# Mutations in a nanobody designed against a DUF4440 domain-containing protein

The target is a DUF4440 domain-containing protein from Actinomycetes.

Target sequence (possibly a single domain of the protein): MPEVSTSDRAAVEAVVARFFAAFVSGPDAAERAADLRAVLLPQALVVRTAPADPAGPTTYDVEGFIAPRVALLASGTMTDFREWVVAGRTDLAGDIAQHWCTYAKSWHQDGAEVTGSGTKSIQLVRTADGWRISAVAWVDDPA

Starting nanobody, numbered sequentially along the chain: DVQLQASGGGSVQAGGSLRLSCVASQNGVIPLGAGWYRQVPGSQRERVALINVWGTVYAGSVEGRFTISRDNAKNSIYLQMNNLKPEDSAVYYCRADFRPEYWGQGTQVTVSS

Here is the predicted structure of the unmutated complex.
């Protein structure tokens, strides 16, 4: 039943958008981290890959993912941080979903704009409290 | 306070390679973000490469020739510099994003034609 829901697709994509929007620079960075905790399962698996890195992928639990990012975003070293979906595809079946997207990000540092992009693979499950991210893996495009 | 120690500089002929290393005295700092900068006497320091939790950035003049990397377990970042040119000659510094005011000691790179 591909029509399990237009509303389910919208809900999944809203969770993904909330995930990306939760990264803000400045004094509110720590407060906005509540949005990250709200969209991630407590046991979500988060994996950063870097094909050129001989150490291989880095695996985080939720707090291991959040804490270093919030620390840097709150530090004053970065300003005007944004990260967003450029293009994505959502597939659903019952209580599982996946979102595959390209993303972009930008901020200011050392007097200049810095930009980046990459690809994220996001798995989601439906819970009693709505859709939640159960796993994220990504790779940044080469600089 | 955080101290960063850059090393690995030296003299090399044009076309050669060098690998710079930087170790921080305090755990946890390098994963937050750090970069390599260089300075020729009489000029401002310029950013060469940056690596942090959000990704990597290179100056246009070194793209494709230099590679920044990090080893969080060793609290270190590295700069692999390939196909070196005389204009790459400079004192190279590493700096943590979390401590942007601290420059530490640099390491001299000299590329002869």
């Amino acid at each position: 039943m591909p029509e399990v829901s237009t509303s389910d697709r919208a809900a999944v994509e809203a969770v993904v958008a909330r995930f990306f929007a939760a990264f803000v620079s400045g004094p509110d960075a720590a407060e906005r981290a509540a949005d990250l905790r709200a969209v991630l399962l407590p046991q979500a698996l988060v994996v950063r890959t870097a094909p050129a890195d001989p150490a291989g992928p880095t695996t985080y639990d939720v707090e291991g993912f959040i804490a270093p990012r919030v620390a840097l975003l709150a530090s004053g070293t970065m300003t005007d941080f944004r990260e967003w979906v450029v293009a994505g595809r959502t597939d659903l079946a019952g209580d599982i979903a996946q979102h595959w997207c390209t993303y972009a990000k930008s901020w200011h540092q050392d007097g200049a704009e810095v930009t980046g992009s990459g690809t994220k693979s996001i798995q989601l499950v439906r819970t009693a409290d709505g859709w939640r991210i159960s796993a994220v893996a990504w790779v940044d495009d080469p600089a | 306070d955080v101290q960063l120690q850059a090393s690995g500089g030296g003299s090399v002929q044009a076309g050669g390679s060098l690998r710079l290393s930087c170790v921080a005295s305090q755990n946890g700092v390098i994963p937050l973000g750090a970069g390599w900068y260089r300075q020729v006497p009489g000029s401002q320091r310029e950013r060469v490469a940056l690596i942090n939790v959000w990704g990597t950035v290179y100056a246009g003049s070194v793209e494709g020739r230099f590679t920044i990397s990090r080893d969080n377990a060793k609290n270190s970042i590295y700069l692999q510099m390939n196909n070196l040119k005389p204009e790459d000659s400079a004192v190279y510094y590493c700096r943590a994003d979390f401590r942007p005011e601290y420059w530490g000691q640099g390491t001299q790179v000299t590329v002869s034609s």

All structures and effects described here are computational predictions, and none has been measured in the laboratory.

## 1. N52D

The N52D mutation in the binder's CDR2 lowers predicted affinity relative to the starting sequence, which serves as the first parent. N52 rests against L72, on a helix of the target, whereas the mutant cannot be placed reliably on the target. Aspartate is almost the same shape as asparagine, so the likely difficulty is its negative charge, which is costly to shield from water beside a leucine. The parent sequence is kept.

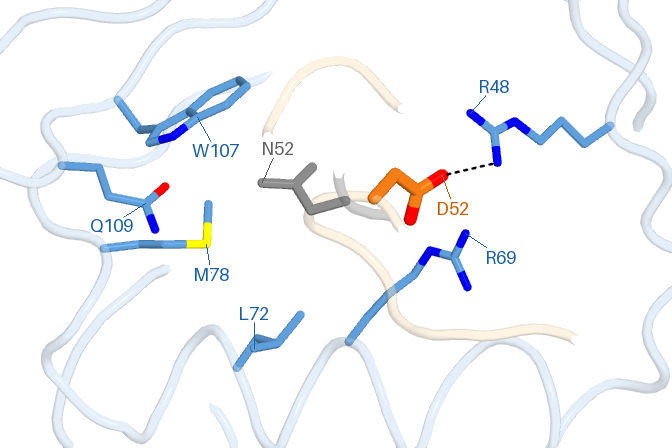
N52D among target residues including L72, M78 and W107, with the old side chain in gray, the new one in orange and the target's residues in blue. In every panel, a dashed line is a polar contact in that particular model; the text follows the consensus of the predictions, so the two can differ.

## 2. D97N

In CDR3, D97N is disfavored by the calculation. The binder's D97 lies against the target loop residue T77, forms a backbone hydrogen bond with it, and also hydrogen-bonds to target Q109. The position of the asparagine mutant is uncertain, so its contacts cannot be compared. An amide preserves the size of the side chain but removes its charge and turns an acceptor into a donor, which suggests that the carboxylate itself is useful here.

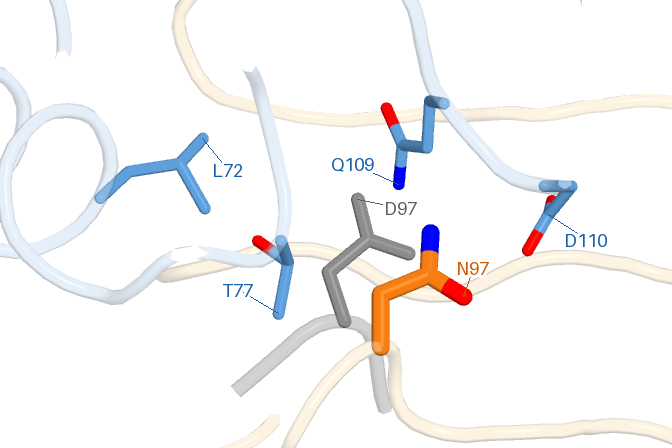
D97N shown with target residues L72, T77, Q109 and D110.

## 3. L32K

The CDR1 mutant L32K ranks worse than the parent sequence. The binder's L32 makes a nonpolar contact with P68 in the target helix, and with lysine in its place no dependable binding arrangement emerges. A proline ring offers a hydrocarbon surface and nothing to balance a positive charge, so lysine is plausibly a poor partner for it.

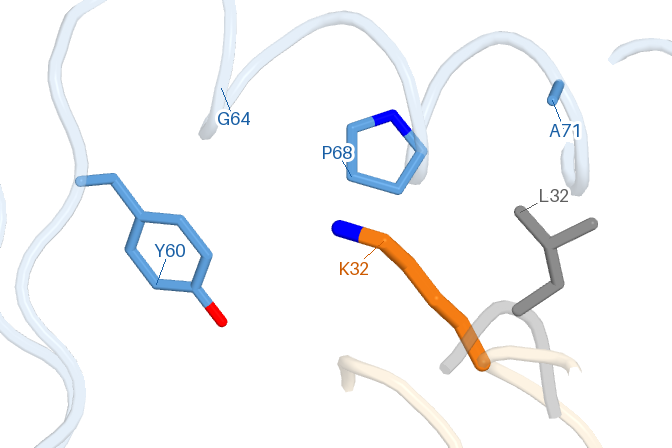
The L32K mutant laid onto the parent's pose, near target residues Y60, G64, P68 and A71.

## 4. V53W

Predicted affinity falls with V53W in CDR2. In the parent sequence, V53 sits against target R69 and shares a backbone hydrogen bond with it. The tryptophan mutant has no well-defined placement. Because such a bond holds the chains close together, there may be too little room for an indole where a compact valine fits.

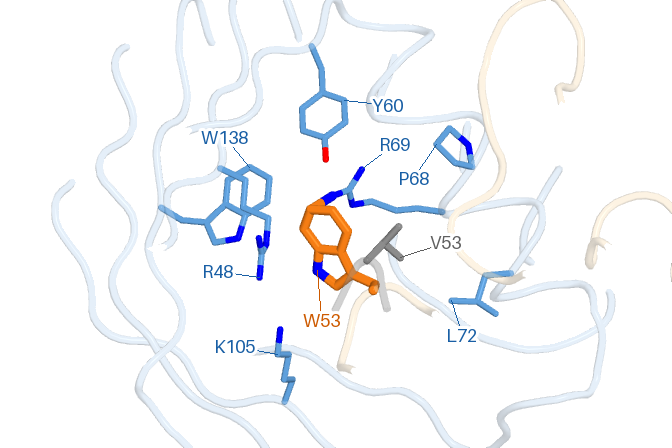
V53W with the surrounding target residues, including P68, R69, L72 and W138.

## 5. T56I

T56I, also in CDR2, is favored by the calculation. The binder's T56 only grazes A143, the last residue of the target sequence, while I56 makes a fuller contact with it. Isoleucine keeps the β-branched shape of threonine but replaces the hydroxyl with an ethyl group. The longer, nonpolar side chain probably reaches and covers the alanine more effectively. This mutant becomes the parent sequence.

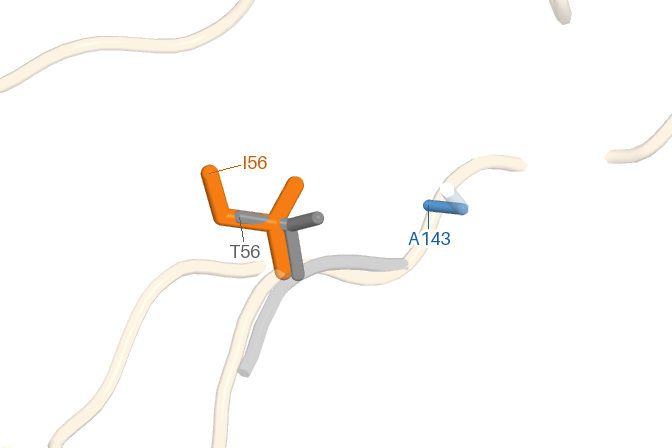
T56I beside target residue A143.

## 6. V53P

With V53P, predicted affinity falls sharply below that of the T56I parent. The parent's valine contacts target R69 and makes a backbone hydrogen bond to it, but the model cannot settle on a location for the proline mutant. Proline has no backbone NH and restricts the shape of the chain. It could therefore disturb that bond, or shift the neighboring binder residue W54, which contacts a broad patch of the target.

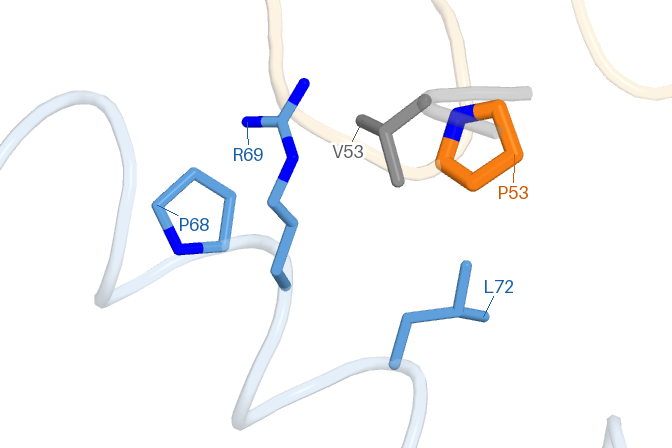
V53P shown with target residues P68, R69 and L72.

## 7. L50R

The CDR2 mutation L50R ranks far worse than the parent sequence. The binder's L50 has only marginal contact with W107 and Q109 on a target strand, and the arginine mutant yields no trustworthy complex. Losing such light contacts hardly explains so large an effect. More probably, the long, charged side chain is difficult to accommodate between the proteins. Target D110 is nearby, but it already forms salt bridges with binder R47 and R95 and may have little to offer another arginine.

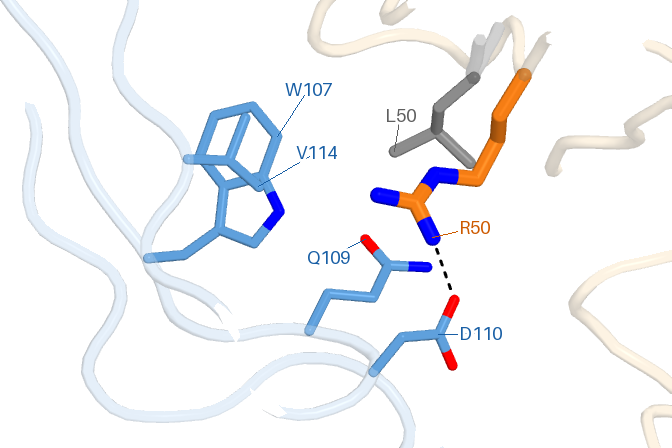
L50R near target residues W107, Q109, D110 and V114.

## 8. D97L

The calculation strongly disfavors D97L. The parent's aspartate is hydrogen-bonded to target Q109 and, through a backbone interaction, to T77; how the leucine mutant would sit on the target is unresolved. Leucine branches much as aspartate does, but its side chain cannot form hydrogen bonds. Together with D97N, this result points to a need for polar chemistry, and perhaps negative charge, that shape alone cannot meet.

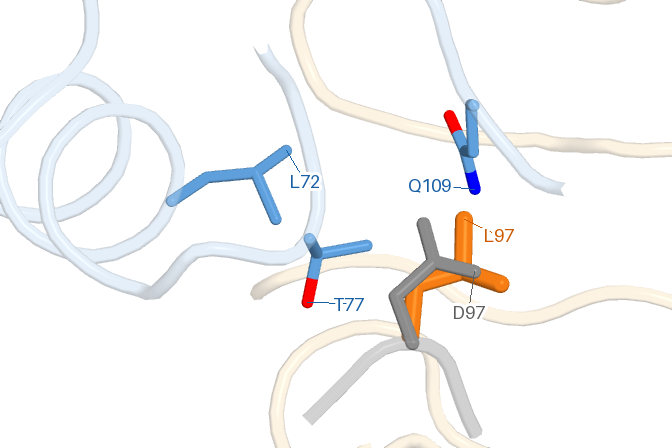
D97L shown with target residues L72, T77 and Q109.

## 9. D97F

D97F also ranks below the parent sequence, though by less than D97L. The aspartate's contacts with target T77 and Q109 again give way to an uncertain arrangement. A phenyl ring cannot take over the hydrogen bonding of a carboxylate, and its extra nonpolar surface apparently does not compensate. The available contacts do not explain why it fares less poorly than leucine.

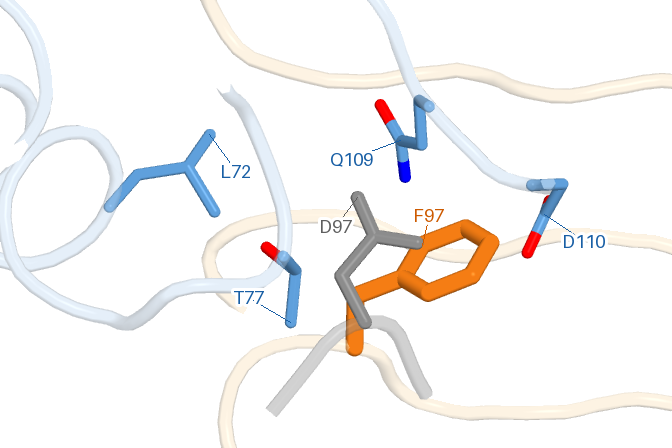
D97F among target residues L72, T77, Q109 and D110.

## 10. N52S

Predicted affinity is essentially unchanged by N52S. Where the binder's N52 lies against target L72, the shorter serine only brushes it. The weaker contact carries no evident penalty, which implies that the asparagine amide is not essential. It also supports the view that N52D suffers from its added charge, since a small, neutral, polar replacement is tolerated. With no clear gain, the parent sequence retains N52.

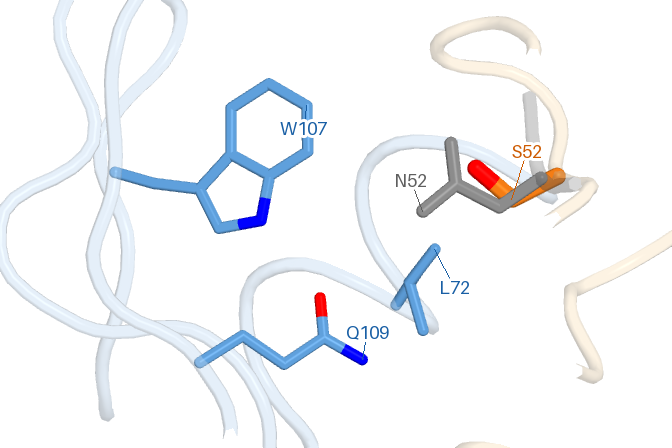
N52S with target residues L72, W107 and Q109.

## 11. W54H

W54H, in CDR2, causes a large fall in predicted affinity. The binder's W54 occupies a mostly hydrophobic pocket formed by target F23, M78 and F81 from loops, R69 and L73 from the helix, and W107 from a strand. It also makes a backbone hydrogen bond to target K105. The histidine mutant cannot be positioned with any certainty. Its ring is aromatic but smaller and much more polar, so it would probably fill the pocket poorly and bury nitrogen atoms with few partners.

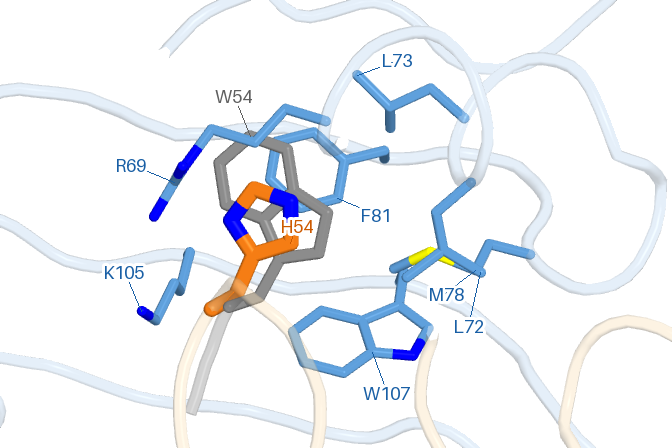
The W54H mutant laid onto the parent's pose, with target residues including L73, M78, F81 and W107.

## 12. W54R

The W54R mutant likewise ranks far worse than the parent sequence. Tryptophan is well enclosed by the target's aromatic and aliphatic side chains, whereas arginine gives no reliable model of the complex. Arginine is long and has a flat end, but it would bring a positive charge into a largely nonpolar site bordered by target R69 and K105. Both burial of that charge and repulsion could contribute.

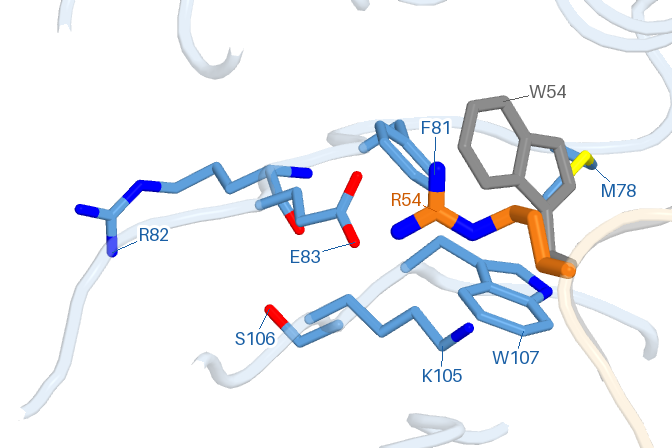
The W54R mutant laid onto the parent's pose, near target residues including M78, F81, E83, K105 and W107.

## 13. W54I

Predicted affinity falls with W54I, although less steeply than with histidine or arginine. I54 preserves the backbone hydrogen bond to target K105 and lies against M78, F81, K105 and W107. It loses the contacts that tryptophan makes with F23, R69 and L73. A nonpolar side chain thus seems sufficient to hold the binding arrangement, but isoleucine appears too short to span the pocket to the helix.

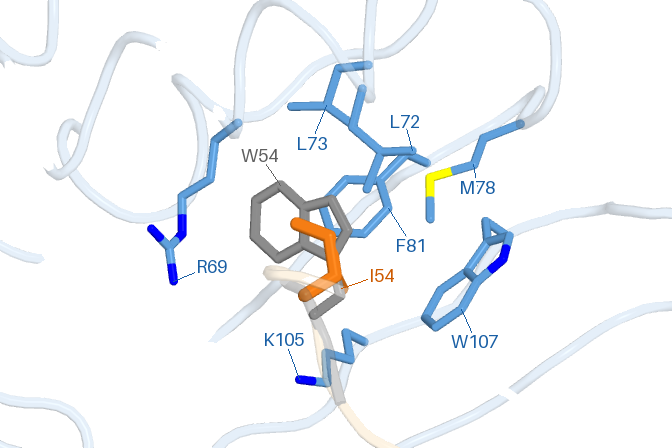
W54I among target residues R69, L72, L73, M78, F81, K105 and W107.

## 14. V53D

V53D is disfavored relative to the parent sequence. The binder's V53 has both a close contact and a backbone hydrogen bond with target R69, and the aspartate mutant's placement is in doubt. A salt bridge to the arginine might seem possible, but proximity does not ensure suitable geometry, and a carboxylate is expensive to remove from water. Taken with the tryptophan and proline mutants, this suggests a preference for a compact, nonpolar residue with an ordinary backbone.

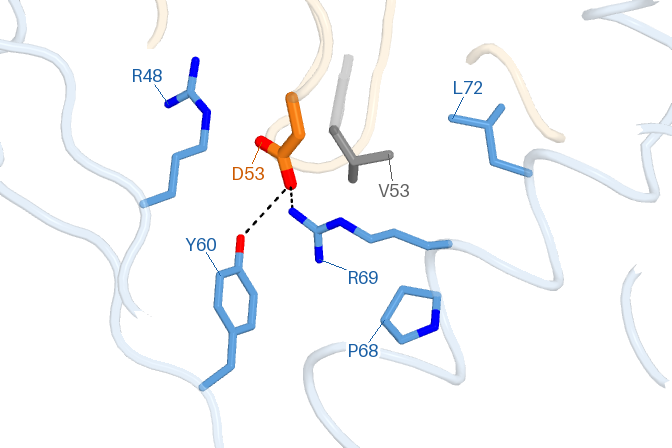
V53D with target residues R48, Y60, P68, R69 and L72.

## 15. D97E

D97E ranks about level with the parent sequence. Glutamate retains the backbone hydrogen bond to target T77 and the hydrogen bond to Q109, while its close side-chain contact shifts from T77 to L72. Of the replacements at this position, only this one keeps a carboxylate, and only this one avoids a penalty. The acidic group therefore seems more important than the exact length of the side chain. D97 stays in the parent.

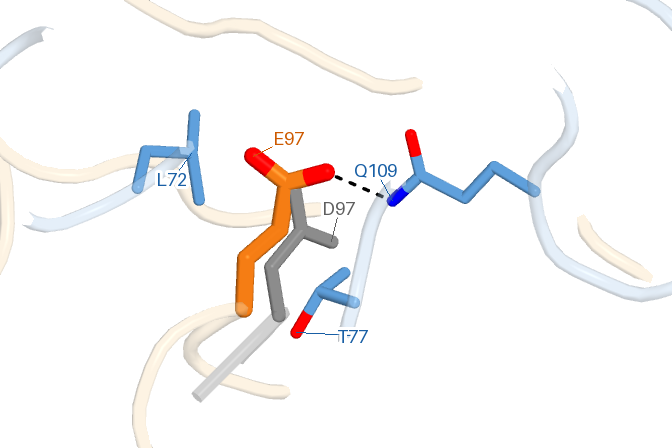
D97E shown with target residues L72, T77 and Q109.

## 16. W54F

Predicted affinity rises with W54F. Phenylalanine keeps the tryptophan's contacts with target F23, R69, L73, M78, F81 and W107, together with the backbone hydrogen bond to K105, and it also reaches L72. The phenyl ring extends farther than isoleucine and lacks the polarity of histidine or arginine. Its advantage over tryptophan may be that a smaller, purely hydrocarbon ring settles more easily against the helix. W54F joins T56I in the parent sequence.

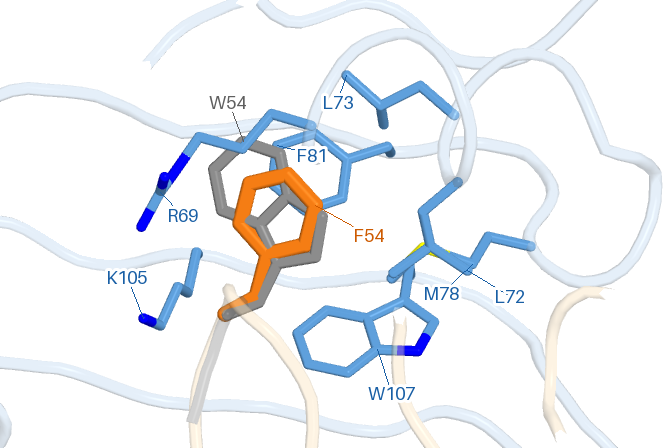
W54F among target residues R69, L72, L73, M78, F81, K105 and W107.

## 17. L32I

The CDR1 mutant L32I ranks better than the parent carrying T56I and W54F. The binder's L32 contacts target P68, while I32 contacts both P68 and L72, a helical turn apart. Moving the branch closer to the backbone appears to fit the side chain better to this nonpolar face, consistent with the poorer result for lysine. Elsewhere, binder D97 loses its close packing with target T77, though not its hydrogen bond, and binder F98 loses contact with target A71. The net effect is still favorable, and L32I is carried forward.

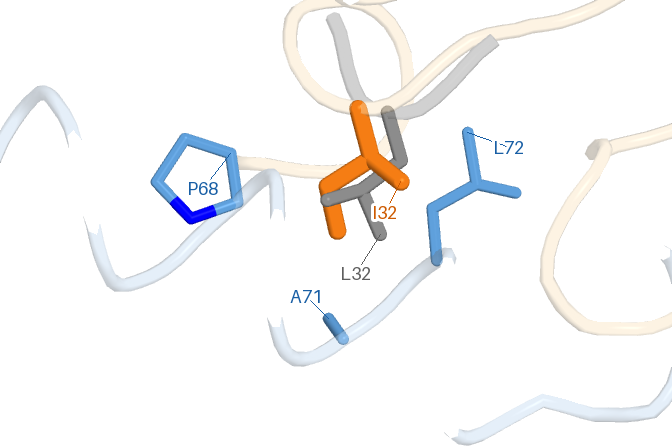
L32I beside target residues P68, A71 and L72.

## The resulting design and what the target favors

The best design combines L32I, W54F and T56I. It ranks far better than the starting sequence, and its interface is predicted with confidence.

Final sequence: DVQLQASGGGSVQAGGSLRLSCVASQNGVIPIGAGWYRQVPGSQRERVALINVFGIVYAGSVEGRFTISRDNAKNSIYLQMNNLKPEDSAVYYCRADFRPEYWGQGTQVTVSS

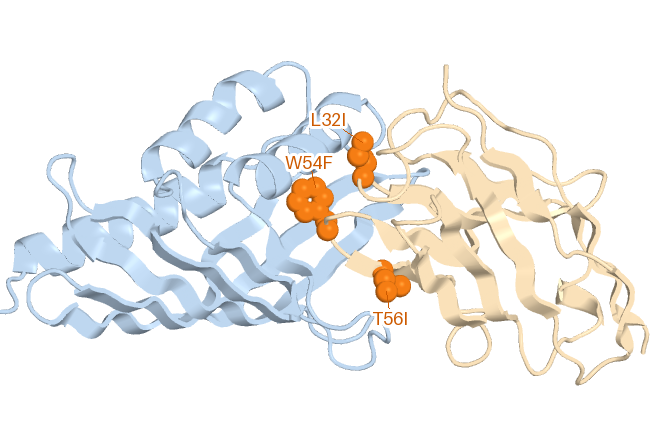
The whole final complex, with the target in pale blue, the binder in pale orange and the side chains that differ from the start as orange spheres.

The predictions favor an interface centered on binder position 54, with a nonpolar aromatic ring in the pocket lined by target F23, L73, M78, F81 and W107. Phenylalanine does best, followed by tryptophan. Along the target helix, they favor isoleucine at binder position 32 against P68 and L72, valine at 53 with its backbone bond to R69, and a small, neutral residue, asparagine or serine, at 52. Isoleucine is preferred to threonine at 56, beside target A143.

The polar part of the modelled interface calls for aspartate or glutamate at binder position 97, hydrogen-bonded to target T77 and Q109. Binder Y37, R47 and R95 engage target D110, and V57 and Y58 contact target V114 and A143, respectively. These positions are not mutated here, so their importance is inferred from contacts alone. The same holds for a possible liability, the closeness of binder R70 to the like-charged target R48.

The calculations argue against lysine at binder position 32, arginine at 50, aspartate at 52 or 53, and a bulky ring or proline at 53. They also disfavor a polar, charged or short side chain at 54, and removal of the carboxylate at 97. Overall, they favor modest changes that improve nonpolar fit while preserving the existing hydrogen bonds.